The surface this nanobody covers is an acidic stretch of helix and loop, a small greasy patch and a neighbouring charged loop on an HD domain-containing protein from Methanobrevibacter sp. Nothing here comes from a lab, since structures and outcomes alike are computed.

Target: MNSVKIFNYVVNRYPKDIKTHAVRVADMCIKYGFDYMTVGLLHDIIEDTDTTLDELPEDIRIDIATLTRRSDETYFEYINRIKNNGSKRAITVKLCDINNHLNQKDTLKDSLKKRYLKAQGILNERTDINI

Starting binder: QVQLVESGGGLVQAGGSLRLSCAASGFTFSNARMGWYRQAPGKEREFVAAIRLRTGYTYYADSVKGRFTISRDNAKNTVYLQMNSLKPEDTAVYYCAVRLFYVSPYGLGSYYWGQGTQVTVSS

A model of the two together, with the target as the first chain:
């Protein structure tokens, strides 16, 4: 894993608004390990930038691909795919992401809050994940 | 087939405004990122602005923040770029693009491009 390359993605590729979100998710993920923090930092990199999957460190590519919502998926199809097919790391990072959104209650619309709570419930159905 | 048709380019004096439009067809509205790139002669194509089609969240290059505004009209399948306080360095061909996130042999995410519209900002 290349710390300089990861830093360059955060500093040089993310828009400033997205960088703040990415850093917050990474901060929530670090207690699970540095590799969880790295996936948390980069979880939106494909969706929010021009980055291609093959530019990423090899050890995180599958989890970043898992965490990237497909153009043919509804939100809950995406969440269920993560639940059913995701690694422990991918699921954990998505839970951190959802919790970050839920912690921003002053700006969070009620319909989005309901959606995040339902997604959290679905992901917590993975009984082999004690989060 | 994905098609993107730009319009609204032209010649404008520095300090002026233009509004670019990109009419999209050939895909169902989805979790996609759509936006604008520009290329001046002899330079690499550079990012200008983008919008998530499902959420309306917007992104801007630092060089255009505060001057350009991207927006969408989902009913018309159209994305707009309002360009204010134009400078000679904004002169370029402006390309509409969409990134669709389908899994392919080449990875995740494919770009589809319009043919471009010329924006020229005179002193």
């Amino acid at each position: 894993m290349n710390s300089v390359k990861i830093f360059n993605y955060v500093v040089n590729r993310y828009p400033k608004d997205i960088k703040t979100h990415a850093v917050r998710v990474a901060d929530m993920c670090i207690k699970y390990g540095f590799d969880y923090m790295t996936v948390g930092l980069l979880h939106d990199i494909i969706e929010d930038t021009d980055t291609t999957l093959d530019e990423l460190p090899e050890d995180i590519r599958i989890d970043i691909a898992t965490l990237t919502r497909r153009s043919d998926e509804t939100y809950f199809e995406y969440i269920n795919r993560i639940k059913n097919n995701g690694s422990k790391r991918a699921i954990t990072v998505k839970l951190c992401d959802i919790n970050n959104h839920l912690n921003q209650k002053d700006t969070l619309k009620d319909s989005l809050k309901k959606r995040y709570l339902k997604a959290q419930g679905i992901l917590n159905e993975r009984t082999d994940i004690n989060i | 087939q994905v098609q993107l048709v730009e319009s609204g380019g032209g010649l404008v004096q520095a300090g002026g405004s233009l509004r670019l439009s990109c009419a999209a067809s050939g895909f169902t509205f989805s979790n996609a990122r759509m936006g604008w790139y520009r290329q001046a002669p002899g330079k690499e194509r550079e990012f200008v602005a983008a919008i998530r089609l499902r959420t309306g969240y917007t992104y801007y290059a630092d060089s255009v923040k505060g001057r350009f505004t991207i927006s969408r009209d989902n009913a018309k399948n159209t994305v707009y770029l309002q360009m204010n306080s134009l400078k000679p360095e904004d002169t370029a061909v402006y390309y509409c693009a969409v990134r669709l996130f389908y899994v392919s042999p080449y990875g995740l995410g494919s770009y589809y491009w319009g043919q471009g519209t010329q924006v020229t900002v005179s002193s």

Numbering runs sequentially along each chain, without an antibody scheme. Every swap is in the binder, and each variant is compared with the baseline, the best design so far.

What is the call on L to R at position 108, where the CDR3 leucine rests against target I46, A65 and T68: keep, cut or indifferent? Cut; predicted binding worsens. The variant finds no reliable placement, probably because a charged group suits this largely nonpolar patch poorly.

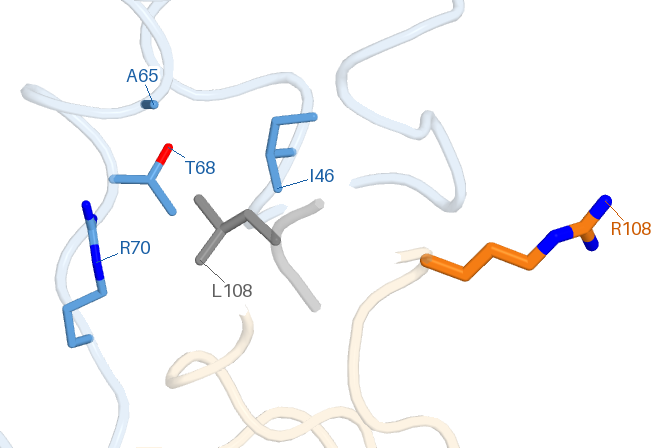
L to R at position 108, overlaid near target I46, A65 and T68, with the old side chain gray, the new orange and the target blue. In every panel, a dashed line is a polar contact in that particular model; the text counts only contacts that most of the models share.

Binder R52 touches target E47 and forms a salt bridge with D48, R54 lies near the like-charged target R69, and R99 hydrogen-bonds to the target backbone at I46, T49 and T51. Do R to P at position 52, R to G at 54 and R to H at 99 together strengthen or weaken binding? They are predicted to weaken it. The docking becomes uncertain. Removing three arginines from a largely acidic interface may cost more than relieving one repulsion gains.

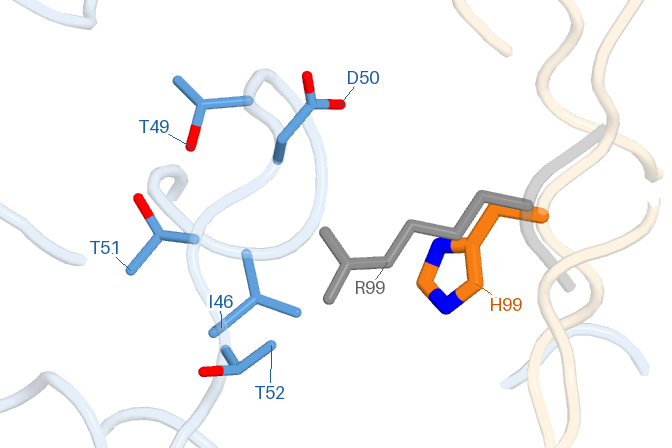
R to H at position 99, overlaid near target I46, T49 and T51.

Is L to F at position 108, again the leucine on target I46, A65 and T68, bad news for binding? No, the prediction is neutral, and the baseline stays. Phenylalanine keeps I46 and T68 but loses A65, suggesting that the patch tolerates a larger hydrophobe without rewarding it.

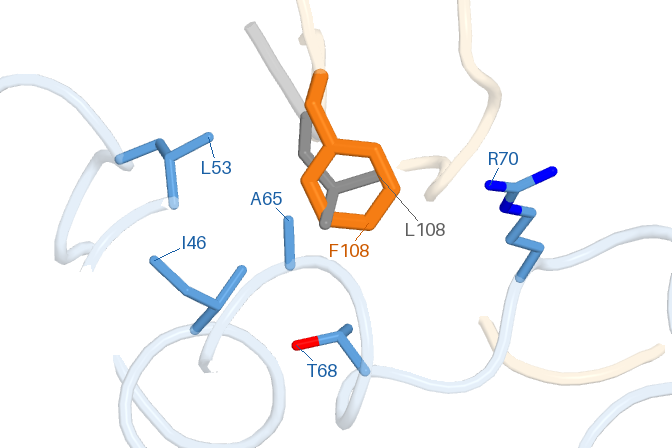
L to F at position 108, beside target I46, A65 and T68.

In CDR2, R52 leans on target E47 and pairs with D48, while S110 in CDR3 has no lasting contact. With R to K at position 52 and S to V at 110, does the binder become less sticky? No, it is predicted to be stickier, and this becomes the baseline. K52 forms salt bridges with both E47 and D48, while V110 stays off the target. The extra charge pair may help, though neither swap is tried alone.

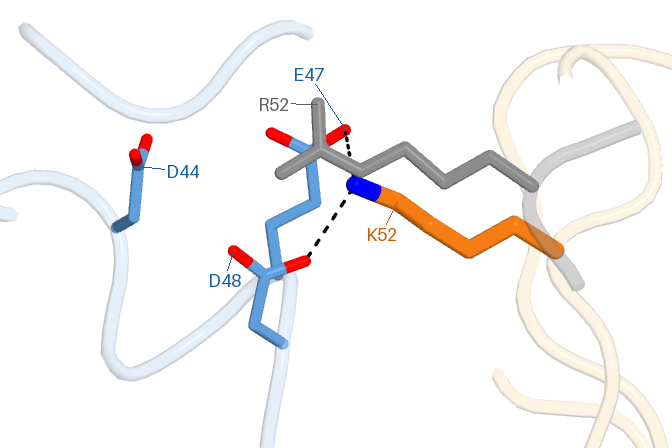
R to K at position 52, beside target E47 and D48.

Binder Y59 lies against target P15 and D48 and hydrogen-bonds to the latter, while R99 holds the target backbone. Would binding be better or worse after Y to P at position 59 and R to K at 99? Far worse, the prediction says, with no dependable pose. Proline may distort its strand, and lysine keeps the charge but lacks arginine's broad fan of hydrogen-bond donors.

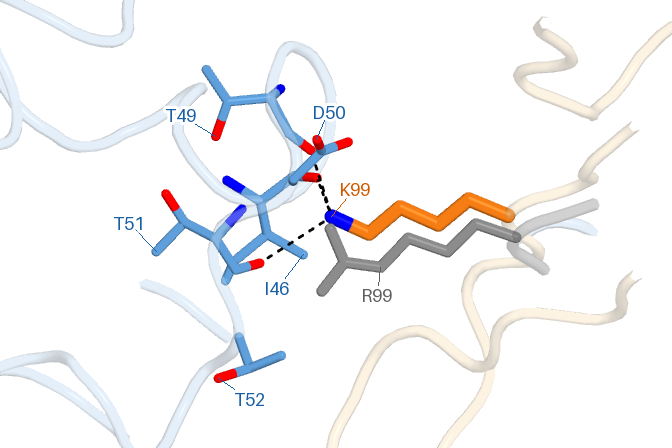
R to K at position 99, near target I46, T49 and T51.

K52 bridges to target E47 and D48, whereas binder S104 and Y106 make no steady contact. Would ordering K to N at position 52, S to T at 104 and Y to K at 106 give me a better binder? Yes, a better one by prediction, and all three carry forward. N52 hydrogen-bonds to both acids, so a charge seems unnecessary there, while T104 and K106 stay clear. Binder N31 gains packing on target S71, but N31 and R33 each lose a bond to the target backbone, and Y57 leaves target D17. These mixed changes do not clearly explain the gain.

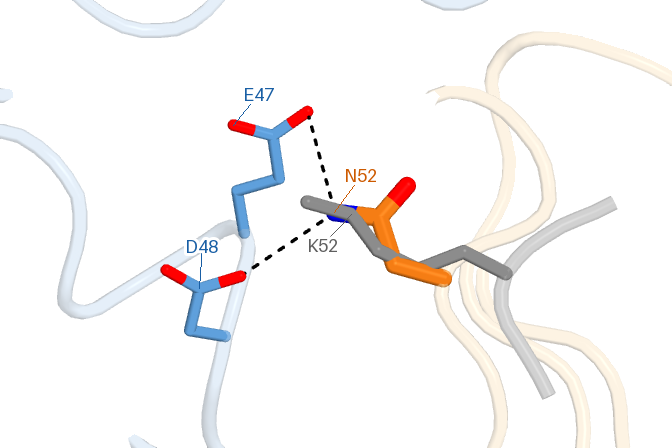
K to N at position 52, beside target E47 and D48.

Keep, cut or indifferent on R to T at position 99, the arginine bonded to the backbone of target I46, T49 and T51? Cut; predicted binding worsens sharply, and no convincing complex forms. This lone swap points to R99 as an anchor. Threonine is probably too short to reach the backbone oxygens that arginine ties together.

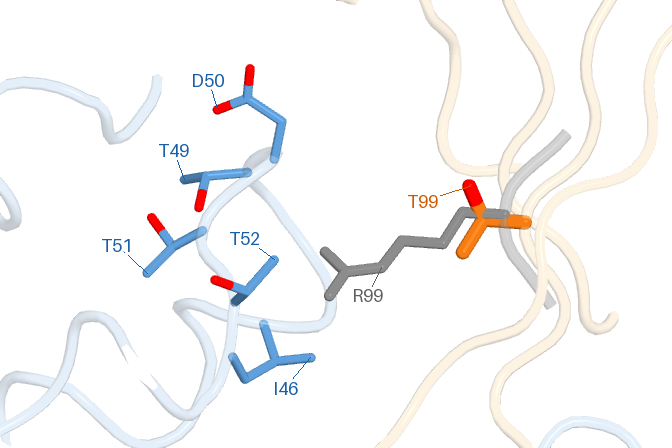
R to T at position 99, near target I46, T49 and T51.

N31 in CDR1 touches target S71, R99 grips the target backbone, and binder Y111 hydrogen-bonds to target D50. Does combining N to L at position 31, R to T at 99 and Y to F at 111 strengthen or weaken binding? It is predicted to weaken it greatly. The binder docks differently, with T99 just grazing target F34 and neither L31 nor F111 holding a contact. Losing R99 could be enough to account for this.

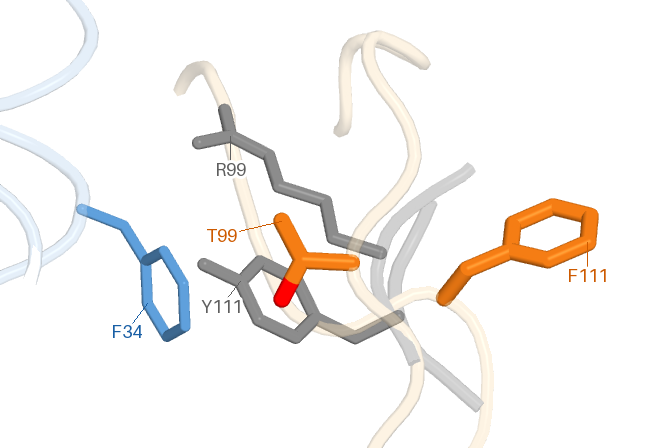
R to T at position 99 and Y to F at 111, with the old binder overlaid and target F34 drawn.

Binder Y57 rests on target I18, while F101 nestles against target I46, E47 and R70 and bonds to S71 through its backbone. Are Y to F at position 57 and F to L at 101 bad news? Yes, predicted binding suffers badly, and the pose is unresolved. Leucine may fill the space less well than a flat ring, but the lost hydroxyl at 57 could also matter.

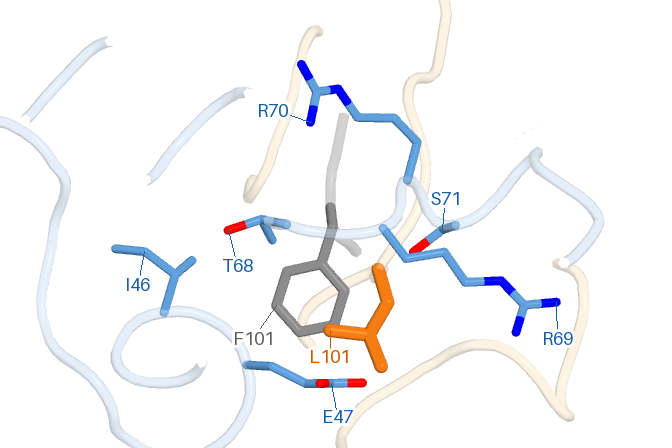
F to L at position 101, overlaid near target I46, E47, R70 and S71.

Binder R33 touches target T49 and forms a salt bridge with D50, and Y102 lies on target S71 and D72. With R to K at position 33 and Y to T at 102, is the binder less sticky? Yes, much less in the prediction. K33 only brushes target residues 47 to 50, T102 loses its footing, and framework Y37 lets go of D50. Both smaller side chains seem to fall short of their partners.

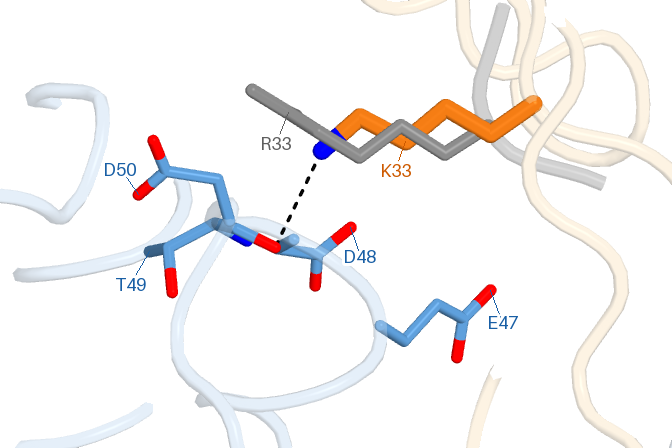
R to K at position 33, beside target E47, D48, T49 and D50.

Would the binder do better or worse after F to A at position 29, a CDR1 residue with no regular target contact? Binding is predicted to be better, making this the baseline. A29 now touches target S71. Binder N31 trades its packing on S71 for hydrogen bonds to target E47 and the R69 backbone, while N52 loses its bonds to E47 and D48. Removing the bulky ring may let CDR1 settle differently against the target.

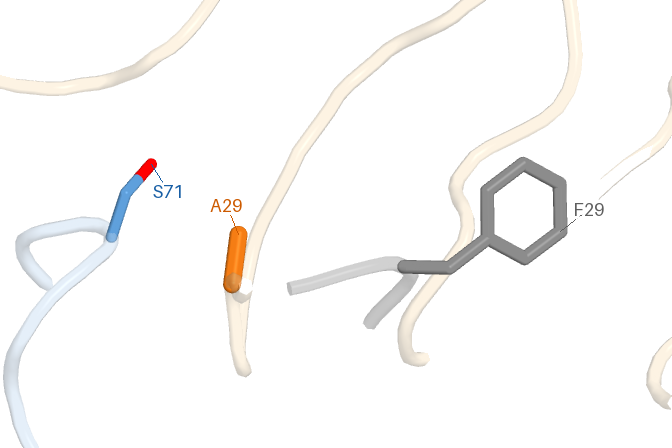
F to A at position 29, with the old binder overlaid, beside target S71.

Y59 sits on target P15 and D48, and R99 fastens the target backbone. Would ordering Y to F at position 59 and R to M at 99 give me a better binder? No, the forecast is a far worse one, with no trustworthy pose. Methionine has length but cannot donate arginine's hydrogen bonds, and phenylalanine lacks the hydroxyl for D48. Either loss could contribute.

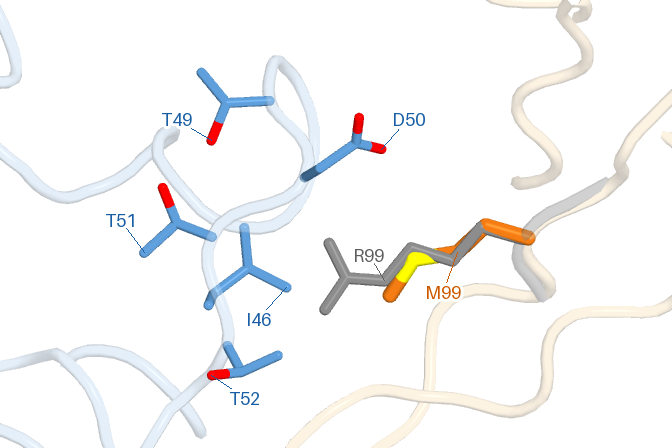
R to M at position 99, overlaid near target I46, T49 and T51.

N31 bonds to target E47, R69 and S71, Y57 touches target I18, and Y102 covers target S71 and D72. What is the call on N to D at position 31, Y to F at 57 and Y to H at 102? Cut; predicted binding falls steeply, and the placement is unclear. Aspartate may repel E47, although the tyrosine swaps could share the blame.

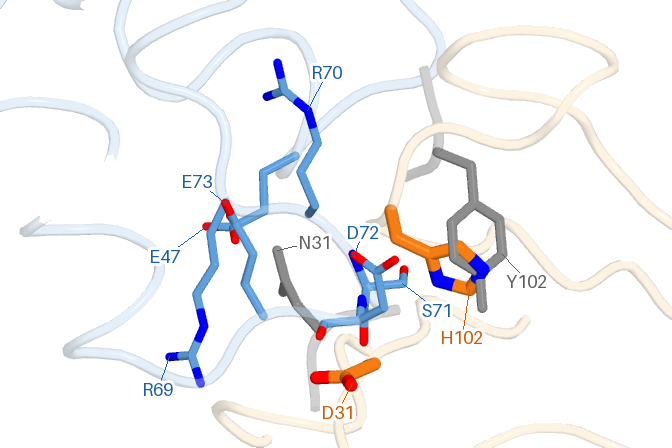
N to D at position 31 and Y to H at 102, overlaid near target E47, R69, S71 and D72.

Does Y to R at position 59, replacing the ring on target P15 and its hydrogen bond to D48, strengthen or weaken binding? It is predicted to weaken it severely. R59 contacts target R13, bonding to its backbone, and forms a salt bridge with D50. Meanwhile, binder Y37 loses its packing on D50 and Y111 its hydrogen bond. The new charge pair appears to disturb a better arrangement.

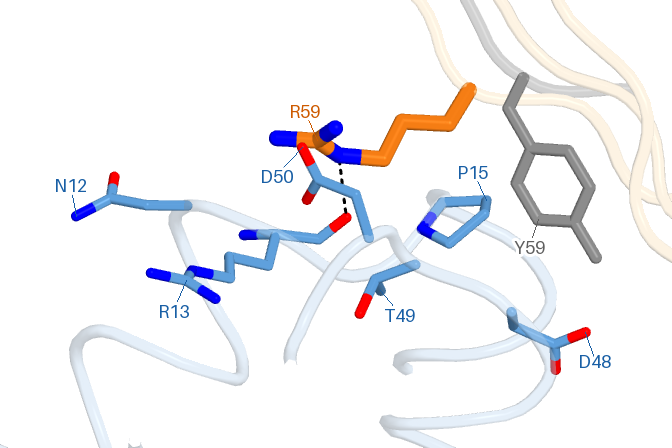
Y to R at position 59, near target R13, P15, D48 and D50.

Y57 meets target I18, binder L100 skims target S71, and Y102 rests on S71 and D72. Are Y to K at position 57, L to Y at 100 and Y to F at 102 bad news? Yes, predicted binding drops heavily, with no clear docking. Lysine may be a poor partner for I18, or the larger ring at 100 may crowd CDR3.

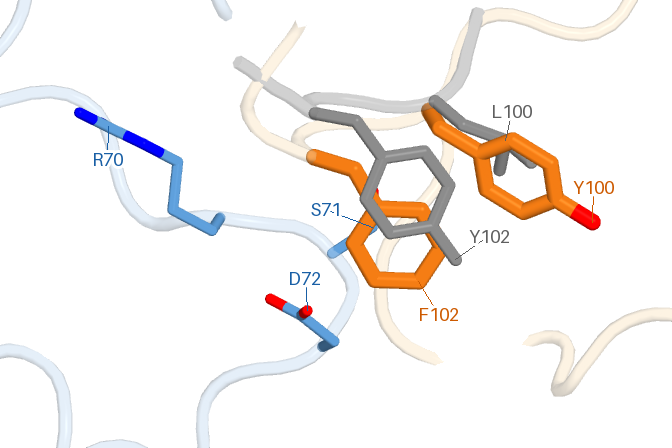
L to Y at position 100 and Y to F at 102, overlaid near target R70, S71 and D72.

R33 bonds to the backbone of target D48, touches T49 and pairs with D50. Does R to N at position 33 make the binder less sticky? Yes, it is modelled as less sticky. N33 bonds to the target's E47 backbone instead. Binder Y37 releases D50 and Y59 loses its D48 bond, despite new contacts from binder F47 to D50 and from Y59 to T49. As with lysine here, the network around D50 seems to need arginine.

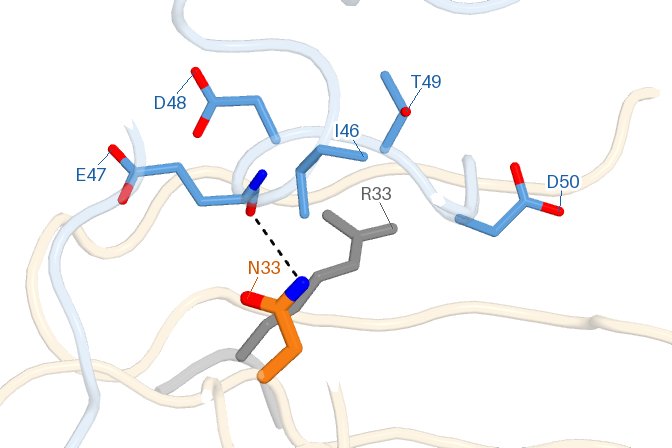
R to N at position 33, beside target E47, D48, T49 and D50.

N52 now only grazes target E47 and D48, while Y57 lies on target I18 and Y102 on S71 and D72. Would binding be better or worse after N to F at position 52, Y to M at 57 and Y to R at 102? Much worse is the prediction, and no firm pose emerges. A greasy ring beside two acids may be costly, as may the loss of either tyrosine.

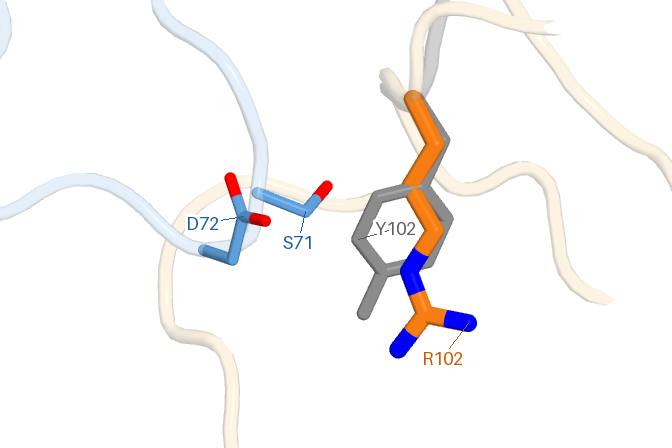
Y to R at position 102, near target S71 and D72.

The best design is therefore the variant with A29, which also carries N52, T104, K106 and V110. It has a confidently modelled interface and is predicted to bind far better than the starting nanobody.

Final binder: QVQLVESGGGLVQAGGSLRLSCAASGFTASNARMGWYRQAPGKEREFVAAINLRTGYTYYADSVKGRFTISRDNAKNTVYLQMNSLKPEDTAVYYCAVRLFYVTPKGLGVYYWGQGTQVTVSS

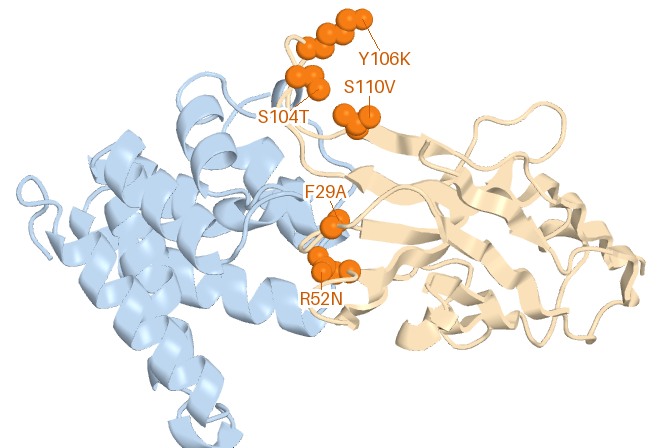
The final complex, with the target pale blue, the binder pale orange and the changed side chains as orange spheres.

What does this target want from a binder? The predictions favor arginine at 99 to hold the backbone of target I46, T49 and T51, and arginine at 33 to meet D50 alongside binder Y37 and Y111. They also favor tyrosine at 59 against target P15 and D48, a hydrophobe at 108 and a small residue at 29. Position 52 accepts lysine or asparagine. Binder N31, Y57, F101 and Y102 look worth keeping, although they are only ever changed in combination. The predictions argue against replacing R33 or R99, putting arginine on the greasy patch at 108, or trading Y59's fit for another salt bridge.